# Side chains at the interface of a minibinder and a rice ubiquitin-like domain

The target was the ubiquitin-like domain of membrane-anchored ubiquitin-fold protein 4 from Oryza sativa subsp. japonica.

Target sequence: VEVKFRLFDGSDIGPLRCNAVATTVAALKDRVVADWPKDKTIVPKTANDVKLISGGKILENDKNIAQCRA

Starting minibinder sequence: SSPEEELNNKILIALGREYEEEFKKKGKLKVSEKKIRKKLKKIKKRLLGLGDDEEDVEGIDVPENLVKAAVKILNDDGLPFAVLQ

Folding the sequences together gives this model.
């Protein structure tokens, strides 16, 4: 599937293609940290510094994309 | 996703933007749940275009899951966050 991230300041990361079943929230956090623009005032250092949100809810690390979209 | 889910995502983004400067200055936020709930209602009212008096949030409801997420974002060092689209 294709996913995009809207950062808390309104800017975007992606789109990128991910396997919906194989890709966990934990893996997405790693990707978000890696791709986070380094010129921002607030930049997460590790995946644990970032939370992923969908539908107004914080996503759990062990869920995959398909589970978050169901 | 549903229009309600999209609105809730927009509410959290607006909340994060409101607190971005304070987080830059302090490195950590401490905001009571009561204040967070009121701010979420004010933001929802503004985004829905329901009037100019943001202090009057009568009839504006926010889901408890949204409140829980906002508390964690602001108080648990979660202010770098991203919305999965």
């Amino acid at each position: 599937v294709e996913v995009k991230f809207r950062l808390f300041d309104g800017s975007d990361i992606g789109p990128l293609r991910c396997n919906a079943v194989a890709t966990t929230v934990a893996a997405l956090k790693d990707r978000v940290v890696a791709d986070w623009p380094k010129d921002k005032t607030i930049v997460p250092k590790t995946a644990n510094d970032v939370k992923l949100i969908s539908g107004g809810k914080i996503l759990e690390n062990d869920k995959n994309i398909a589970q978050c979209r169901a | 996703s549903s229009p309600e889910e999209e609105l809730n995502n927009k509410i959290l983004i607006a909340l994060g933007r409101e607190y971005e400067e304070e987080f830059k200055k302090k490195g950590k936020l401490k905001v009571s749940e009561k204040k967070i709930r009121k701010k979420l209602k004010k933001i929802k009212k503004r985004l829905l275009g329901l009037g100019d008096d943001e202090e009057d949030v009568e009839g504006i409801d926010v889901p408890e899951n949204l409140v829980k997420a906002a508390v964690k974002i602001l108080n648990d060092d979660g202010l770098p966050f991203a919305v999965l689209q």

Every structure and every change in binding described here was predicted by computation, and none was measured.

## The binder's loop, strand and third helix

The first candidate carried Leu79Met in the binder, and its predicted effect on binding was favorable. In the loop before the binder's strand, leucine had rested against target Phe8. Methionine kept that contact and also reached target Ile42, suggesting that a longer, flexible side chain could span both hydrophobic residues. Binder Arg17 and Glu20 gained hydrogen bonds to the target, although binder Phe81 lost one. This candidate became the current lead.

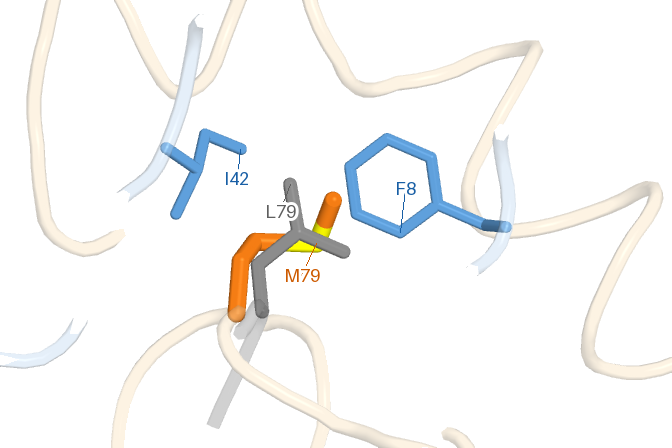
Leu79Met beside target Phe8 and Ile42, with the old side chain in gray, the new one in orange and target residues in blue. Dashes in these pictures mark polar contacts in a single prediction; only those that persist from model to model count as bonds in the text.

There was reason to expect that Asn65Glu, in the binder's third helix, made binding stronger. Both side chains lay against target Lys57. A negative charge near that lysine may have helped, although no salt bridge appeared. The substitution joined Met79 in the current lead.

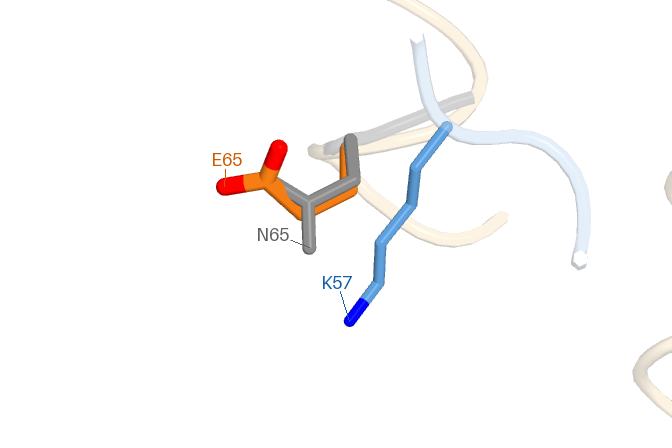
Asn65Glu beside target Lys57.

The Phe81Leu variant, modelled in complex with the target, seemed a much weaker binder. From the binder's strand, phenylalanine had touched target Phe8, Lys51 and Ile53, whereas leucine reached only Ile53. Both side chains are hydrophobic, so the broad, flat ring probably provided a fit that leucine could not.

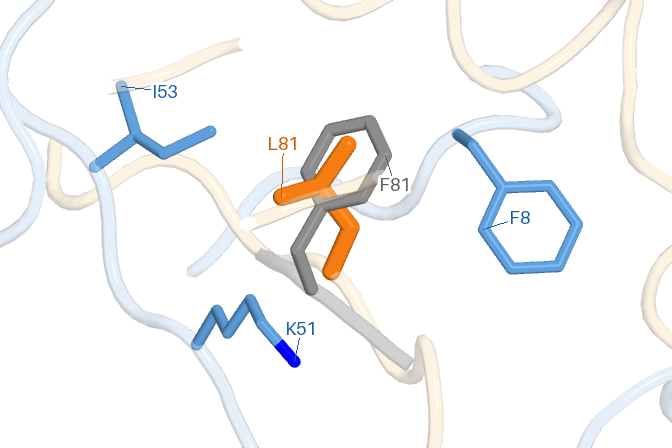
Phe81Leu among target Phe8, Lys51 and Ile53.

For Ile73Ala, the predicted effect was strongly unfavorable. This third-helix isoleucine had only grazed target Ile53, and alanine remained at the margin of target Lys51 and Ile53. Elsewhere, binder Leu12 lost target Gly56, and binder Arg17 lost target Phe8. Bulk at position 73 may therefore have helped hold other binder residues in place.

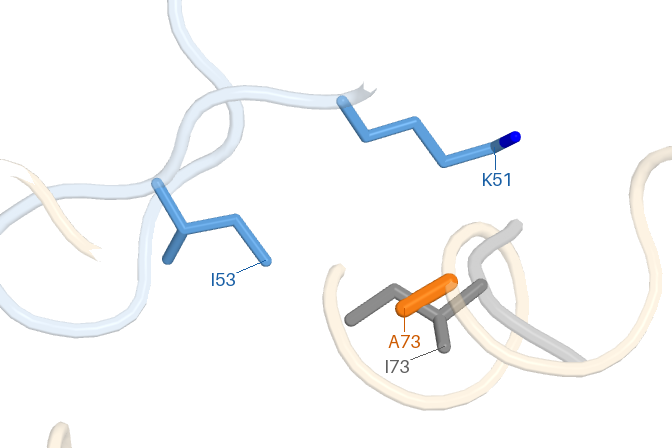
Ile73Ala near target Lys51 and Ile53.

Glu20Asp in the first helix, together with Asp77Leu in the loop, was expected to make binding much weaker. Glu20 had touched target Phe8 and hydrogen-bonded to target Thr41, but the shorter aspartate held no lasting contact. Leu77 likewise gave up a faint contact with target Asp49, and binder Met79 came away from target Phe8. Neither substitution was tried alone, so their contributions could not be separated.

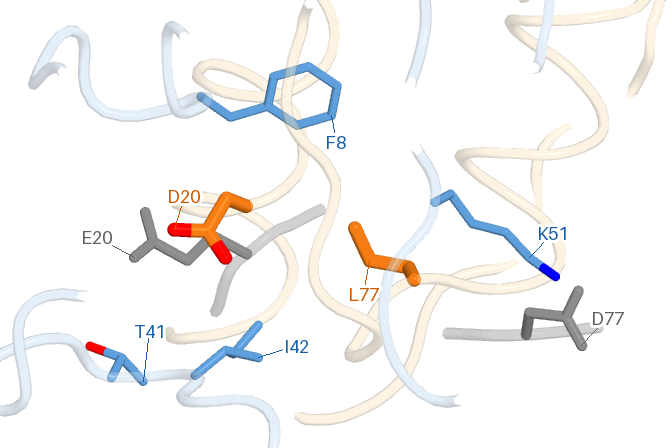
Glu20Asp and Asp77Leu with target Phe8, Thr41, Ile42 and Lys51.

The candidate combining Ala69Pro and Ile73Leu appeared, as modelled, to be a weaker binder. Proline kept alanine's contact with target Ile58, and leucine reached target Lys51, Ile53 and Ile58, but binder Glu65 left target Lys57. Proline lacks the backbone amide hydrogen that a helix uses for bonding, so strain in the third helix was one possible cause.

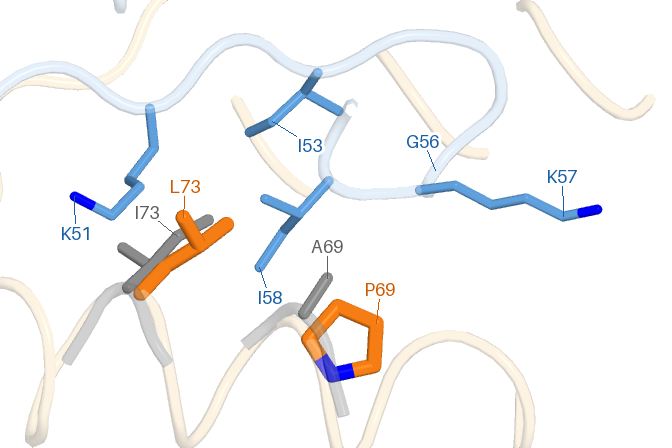
Ala69Pro and Ile73Leu with target Lys51, Ile53, Gly56, Lys57 and Ile58.

The computed effect of Leu66Thr was neutral. Leucine in the third helix had rested on target Gly56, and threonine instead hydrogen-bonded to that residue's backbone, while binder Glu65 lost target Lys57. The new bond may simply have offset the lost packing. The current lead kept Leu66.

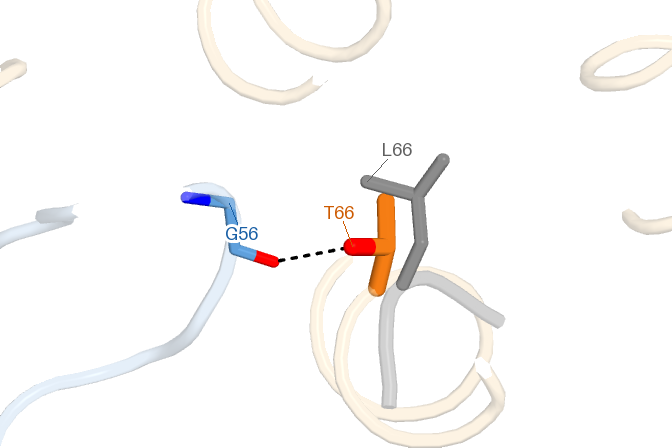
Leu66Thr beside target Gly56.

There was reason to expect that Ile73Leu alone made binding neither stronger nor weaker. Leucine again touched target Lys51, Ile53 and Ile58, where isoleucine had only brushed Ile53, but binder Phe81 lost its own contact with Ile53. The substitution was not kept. Its neutrality pointed to proline as the likelier liability in the earlier pair.

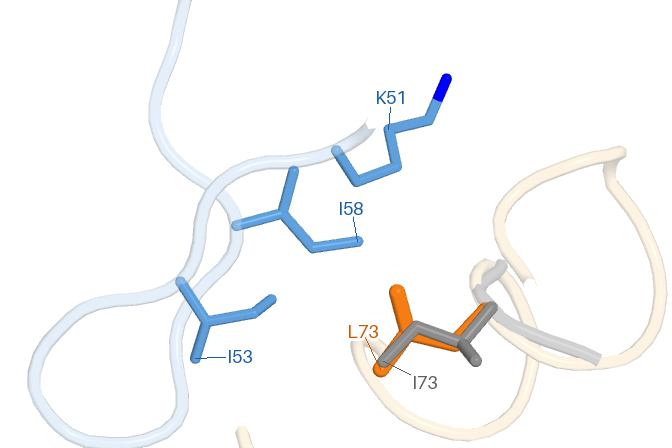
Ile73Leu among target Lys51, Ile53 and Ile58.

Modelled against the target, the Phe81Met variant seemed a far weaker binder. Methionine touched target Phe8, Lys51 and Ile53 just as phenylalanine had, so the contacts alone did not explain the result. Taken with Phe81Leu, it suggested that this site favored the shape and rigidity of an aromatic ring.

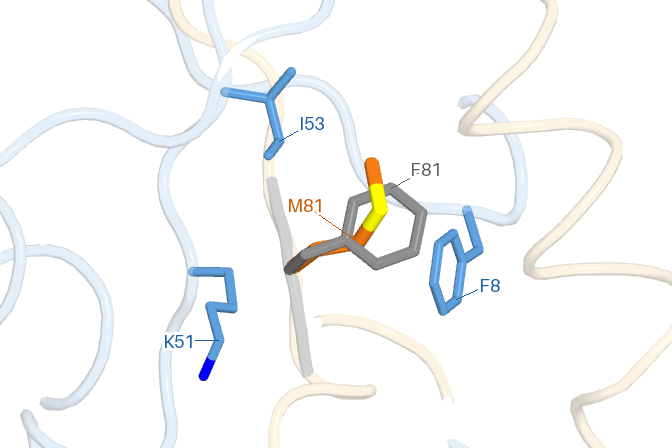
Phe81Met among target Phe8, Lys51 and Ile53.

## The binder's first helix and its neighbors at the interface

The predicted effect of Glu5Ala with Phe81Glu was strongly unfavorable. Glu5 had lain against target Gly55, and Phe81 against target Phe8, Lys51 and Ile53. This candidate could not be placed reliably on the target, so its new contacts were unknown. Putting a charge on a largely hydrophobic patch was plausibly costly, though the change at position 5 may also have mattered.

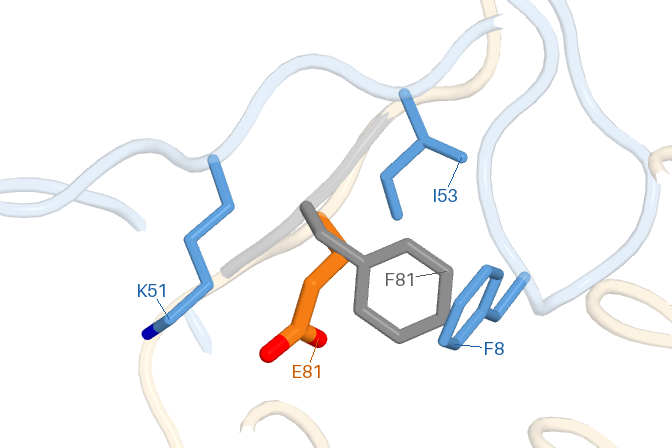
Phe81Glu with target Phe8, Lys51 and Ile53.

Gly16Ala together with Leu84Ile was expected to weaken binding greatly. In the first helix, alanine's methyl group met target Phe8, which glycine had hardly reached. On the strand, isoleucine kept target Val3 and Phe5 and the backbone hydrogen bond to target Ile53, but traded target Leu59 for Leu52. Binder Gln85 also lost its hydrogen bond to target Arg69. Either crowding at position 16 or altered branching at position 84 could have been responsible.

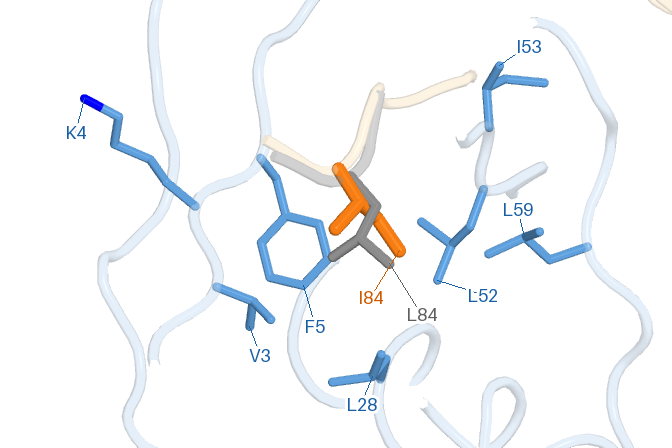
Leu84Ile with nearby target residues, including Val3, Phe5, Leu52, Ile53 and Leu59.

The Glu5Val variant looked a much weaker binder in the modelled complex. Valine touched target Gly55 as glutamate had, while target Ile53 gained a contact with binder Ile73 and lost one with binder Val83. These small shifts offered no clear explanation. The loss of negative charge and valine's poor suitability for helices were both possibilities.

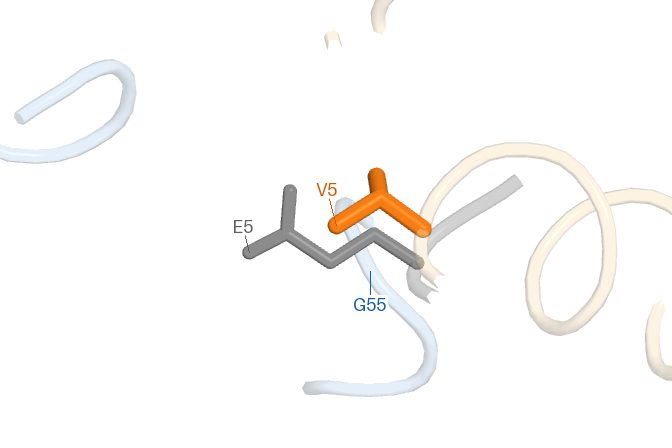
Glu5Val beside target Gly55.

For Glu20Tyr with Pro80Tyr, the computed effect was strongly unfavorable. Position 20 exchanged target Phe8 and Thr41 for Asp9 and Ile42. In the loop, Tyr80 kept proline's backbone hydrogen bond to target Lys51 and its contacts with target Ile42 and Pro44, but left target Trp36 for Val43 and Asp49. Binder Met79 lost target Ile42. Two large rings may have disturbed the fit here, at a cost that a new salt bridge from binder Asp76 to target Lys51 did not repay.

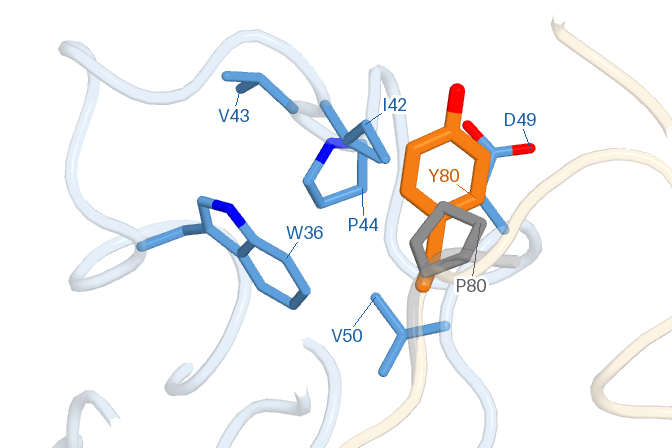
Pro80Tyr with target Trp36, Ile42, Val43, Pro44, Asp49 and Val50.

## Around the target's glycine loop and the edges of the interface

There was reason to expect that Ala69Met made binding much weaker. Alanine had touched only target Ile58, and methionine added target Ile53, Gly56 and Lys57. However, binder Asn9 lost its hydrogen bonds to the backbone of target Gly55 and Gly56, and binder Leu12 lost Gly56 too. The larger side chain apparently made its contacts at the expense of the first helix.

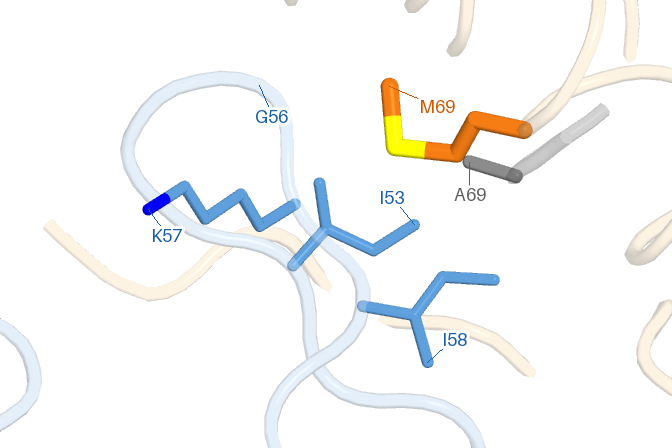
Ala69Met among target Ile53, Gly56, Lys57 and Ile58.

The variant carrying Asn9Asp and Glu20Ala, modelled with the target, seemed a stronger binder. Aspartate preserved the hydrogen bonds to the backbone of target Gly55 and Gly56 and added packing against Gly55. A carboxylate is a good acceptor for exposed backbone amides, which may have suited this loop. Ala20 stayed on target Phe8 without the hydrogen bond to target Thr41, so that bond was dispensable in this setting. Neither substitution could be credited alone, and both entered the current lead.

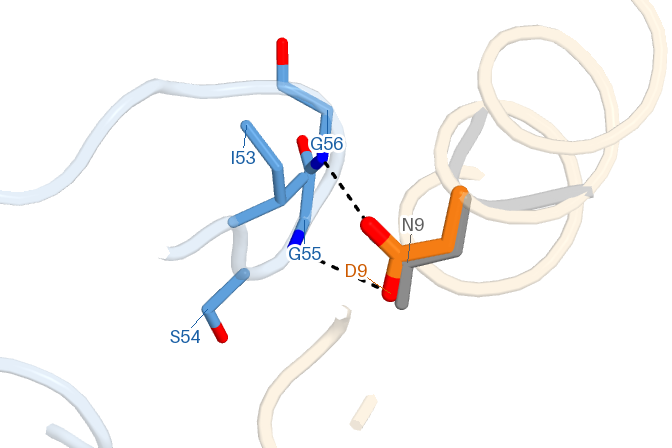
Asn9Asp beside target Ile53, Ser54, Gly55 and Gly56.

The predicted effect of Asp77Gly was neutral. Both residues only skimmed target Asp49 from the binder's loop, which suggested that this side chain contributed little. Binder Arg17 gained a hydrogen bond to the backbone of target Asp9, while binder Lys24 lost one to target Thr41. The current lead was unchanged.

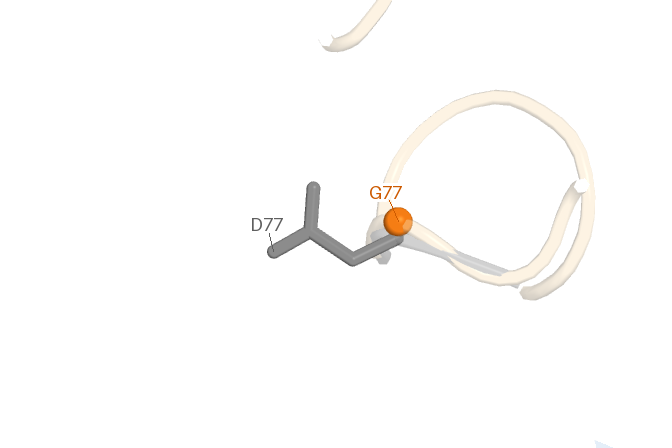
Asp77Gly, with no target residue near enough to be drawn.

Leu66Glu was expected to make binding much weaker. Leucine had sat against target Gly56, which glutamate scarcely reached. Binder Leu12 also lost target Ile53, and binder Arg17 lost its packing and hydrogen bond with target Phe8. Because polar threonine had been tolerated here, glutamate's charge or length was a likelier problem than polarity itself.

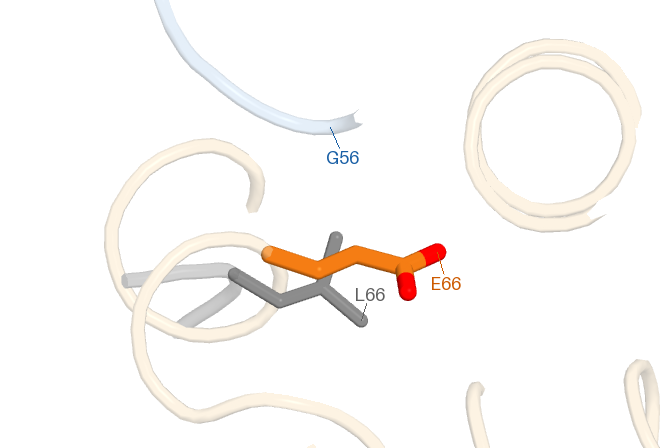
Leu66Glu near target Gly56.

The candidate pairing Leu12Ile with Leu66Glu seemed, as modelled, a weaker binder than the current lead. Leu12 in the first helix had rested on target Ile53 and Gly56, whereas isoleucine only brushed Ile53, and Glu66 again made little contact with Gly56. The predicted loss was milder than with Leu66Glu alone, but the thinner packing at position 12 did not explain why.

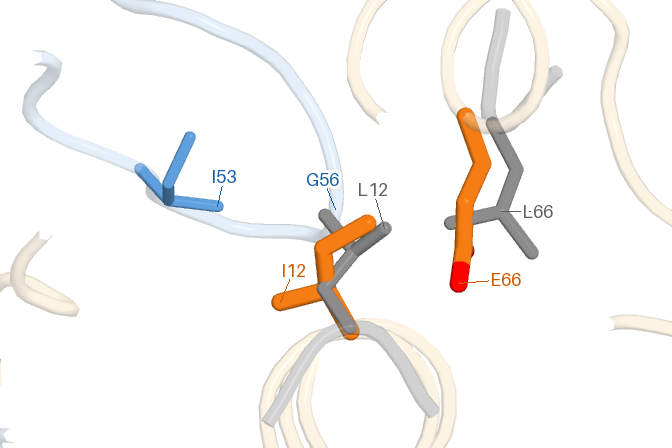
Leu12Ile and Leu66Glu near target Ile53 and Gly56.

For Lys72Arg, the computed effect was neutral. Arginine kept lysine's contact from the third helix to target Ile58 and added a salt bridge with target Glu60. Surface salt bridges often yield little because water already solvates both charges well, which may have been the case here. The substitution was not kept.

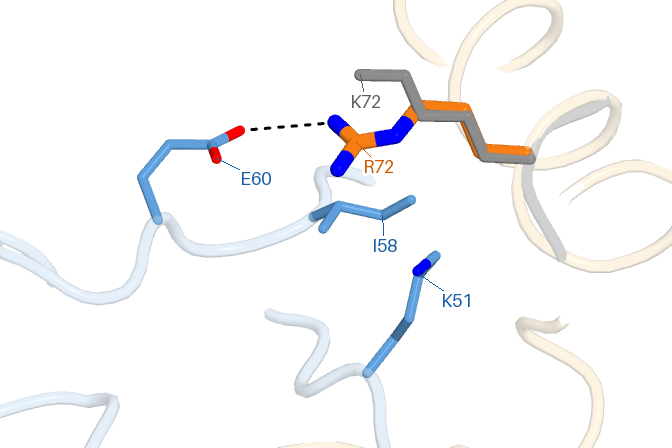
Lys72Arg with target Lys51, Ile58 and Glu60.

## The interface as a whole

The best design carried Asn9Asp, Glu20Ala, Asn65Glu and Leu79Met, and it was predicted to bind much better than the starting design, with a confidently modelled interface.

Final sequence: SSPEEELNDKILIALGREYAEEFKKKGKLKVSEKKIRKKLKKIKKRLLGLGDDEEDVEGIDVPEELVKAAVKILNDDGMPFAVLQ

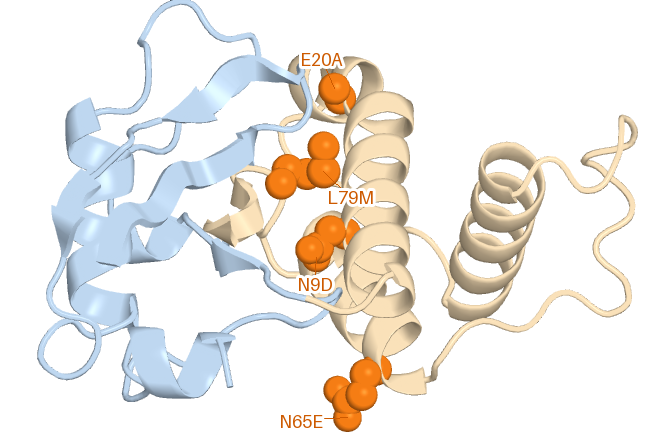
The whole final complex, with the target in pale blue, the binder in pale orange and the side chains that differ from the start as orange spheres.

The predictions favored a binder whose residues 80 and 82 to 85 paired, backbone to backbone, with target Lys4, Arg6, Lys51 and Ile53. The clearest side-chain preference was for phenylalanine at binder position 81, against target Phe8, Lys51 and Ile53. Methionine at 79 was favored and spanned target Phe8 and Ile42. Binder Pro80 and Leu84 seemed worth keeping, though each was changed only as part of a pair.

Along target residues 55 to 58, the predictions favored a binder with glutamate at 5 and 65, a backbone hydrogen-bonding partner at 9, an uncharged residue at 66 and a small alanine at 69. Aspartate at 9 was favored in combination with alanine at 20. Position 73 called for the hydrophobic bulk of isoleucine or leucine, while 72 tolerated arginine and 77 tolerated glycine.

The changes to avoid, by these predictions, were removing the ring at 81, shrinking 73, enlarging 69 or making it proline, and placing glutamate at 66 or valine at 5. Extra contacts at one position did not ensure stronger predicted binding, especially when existing hydrogen bonds were lost elsewhere.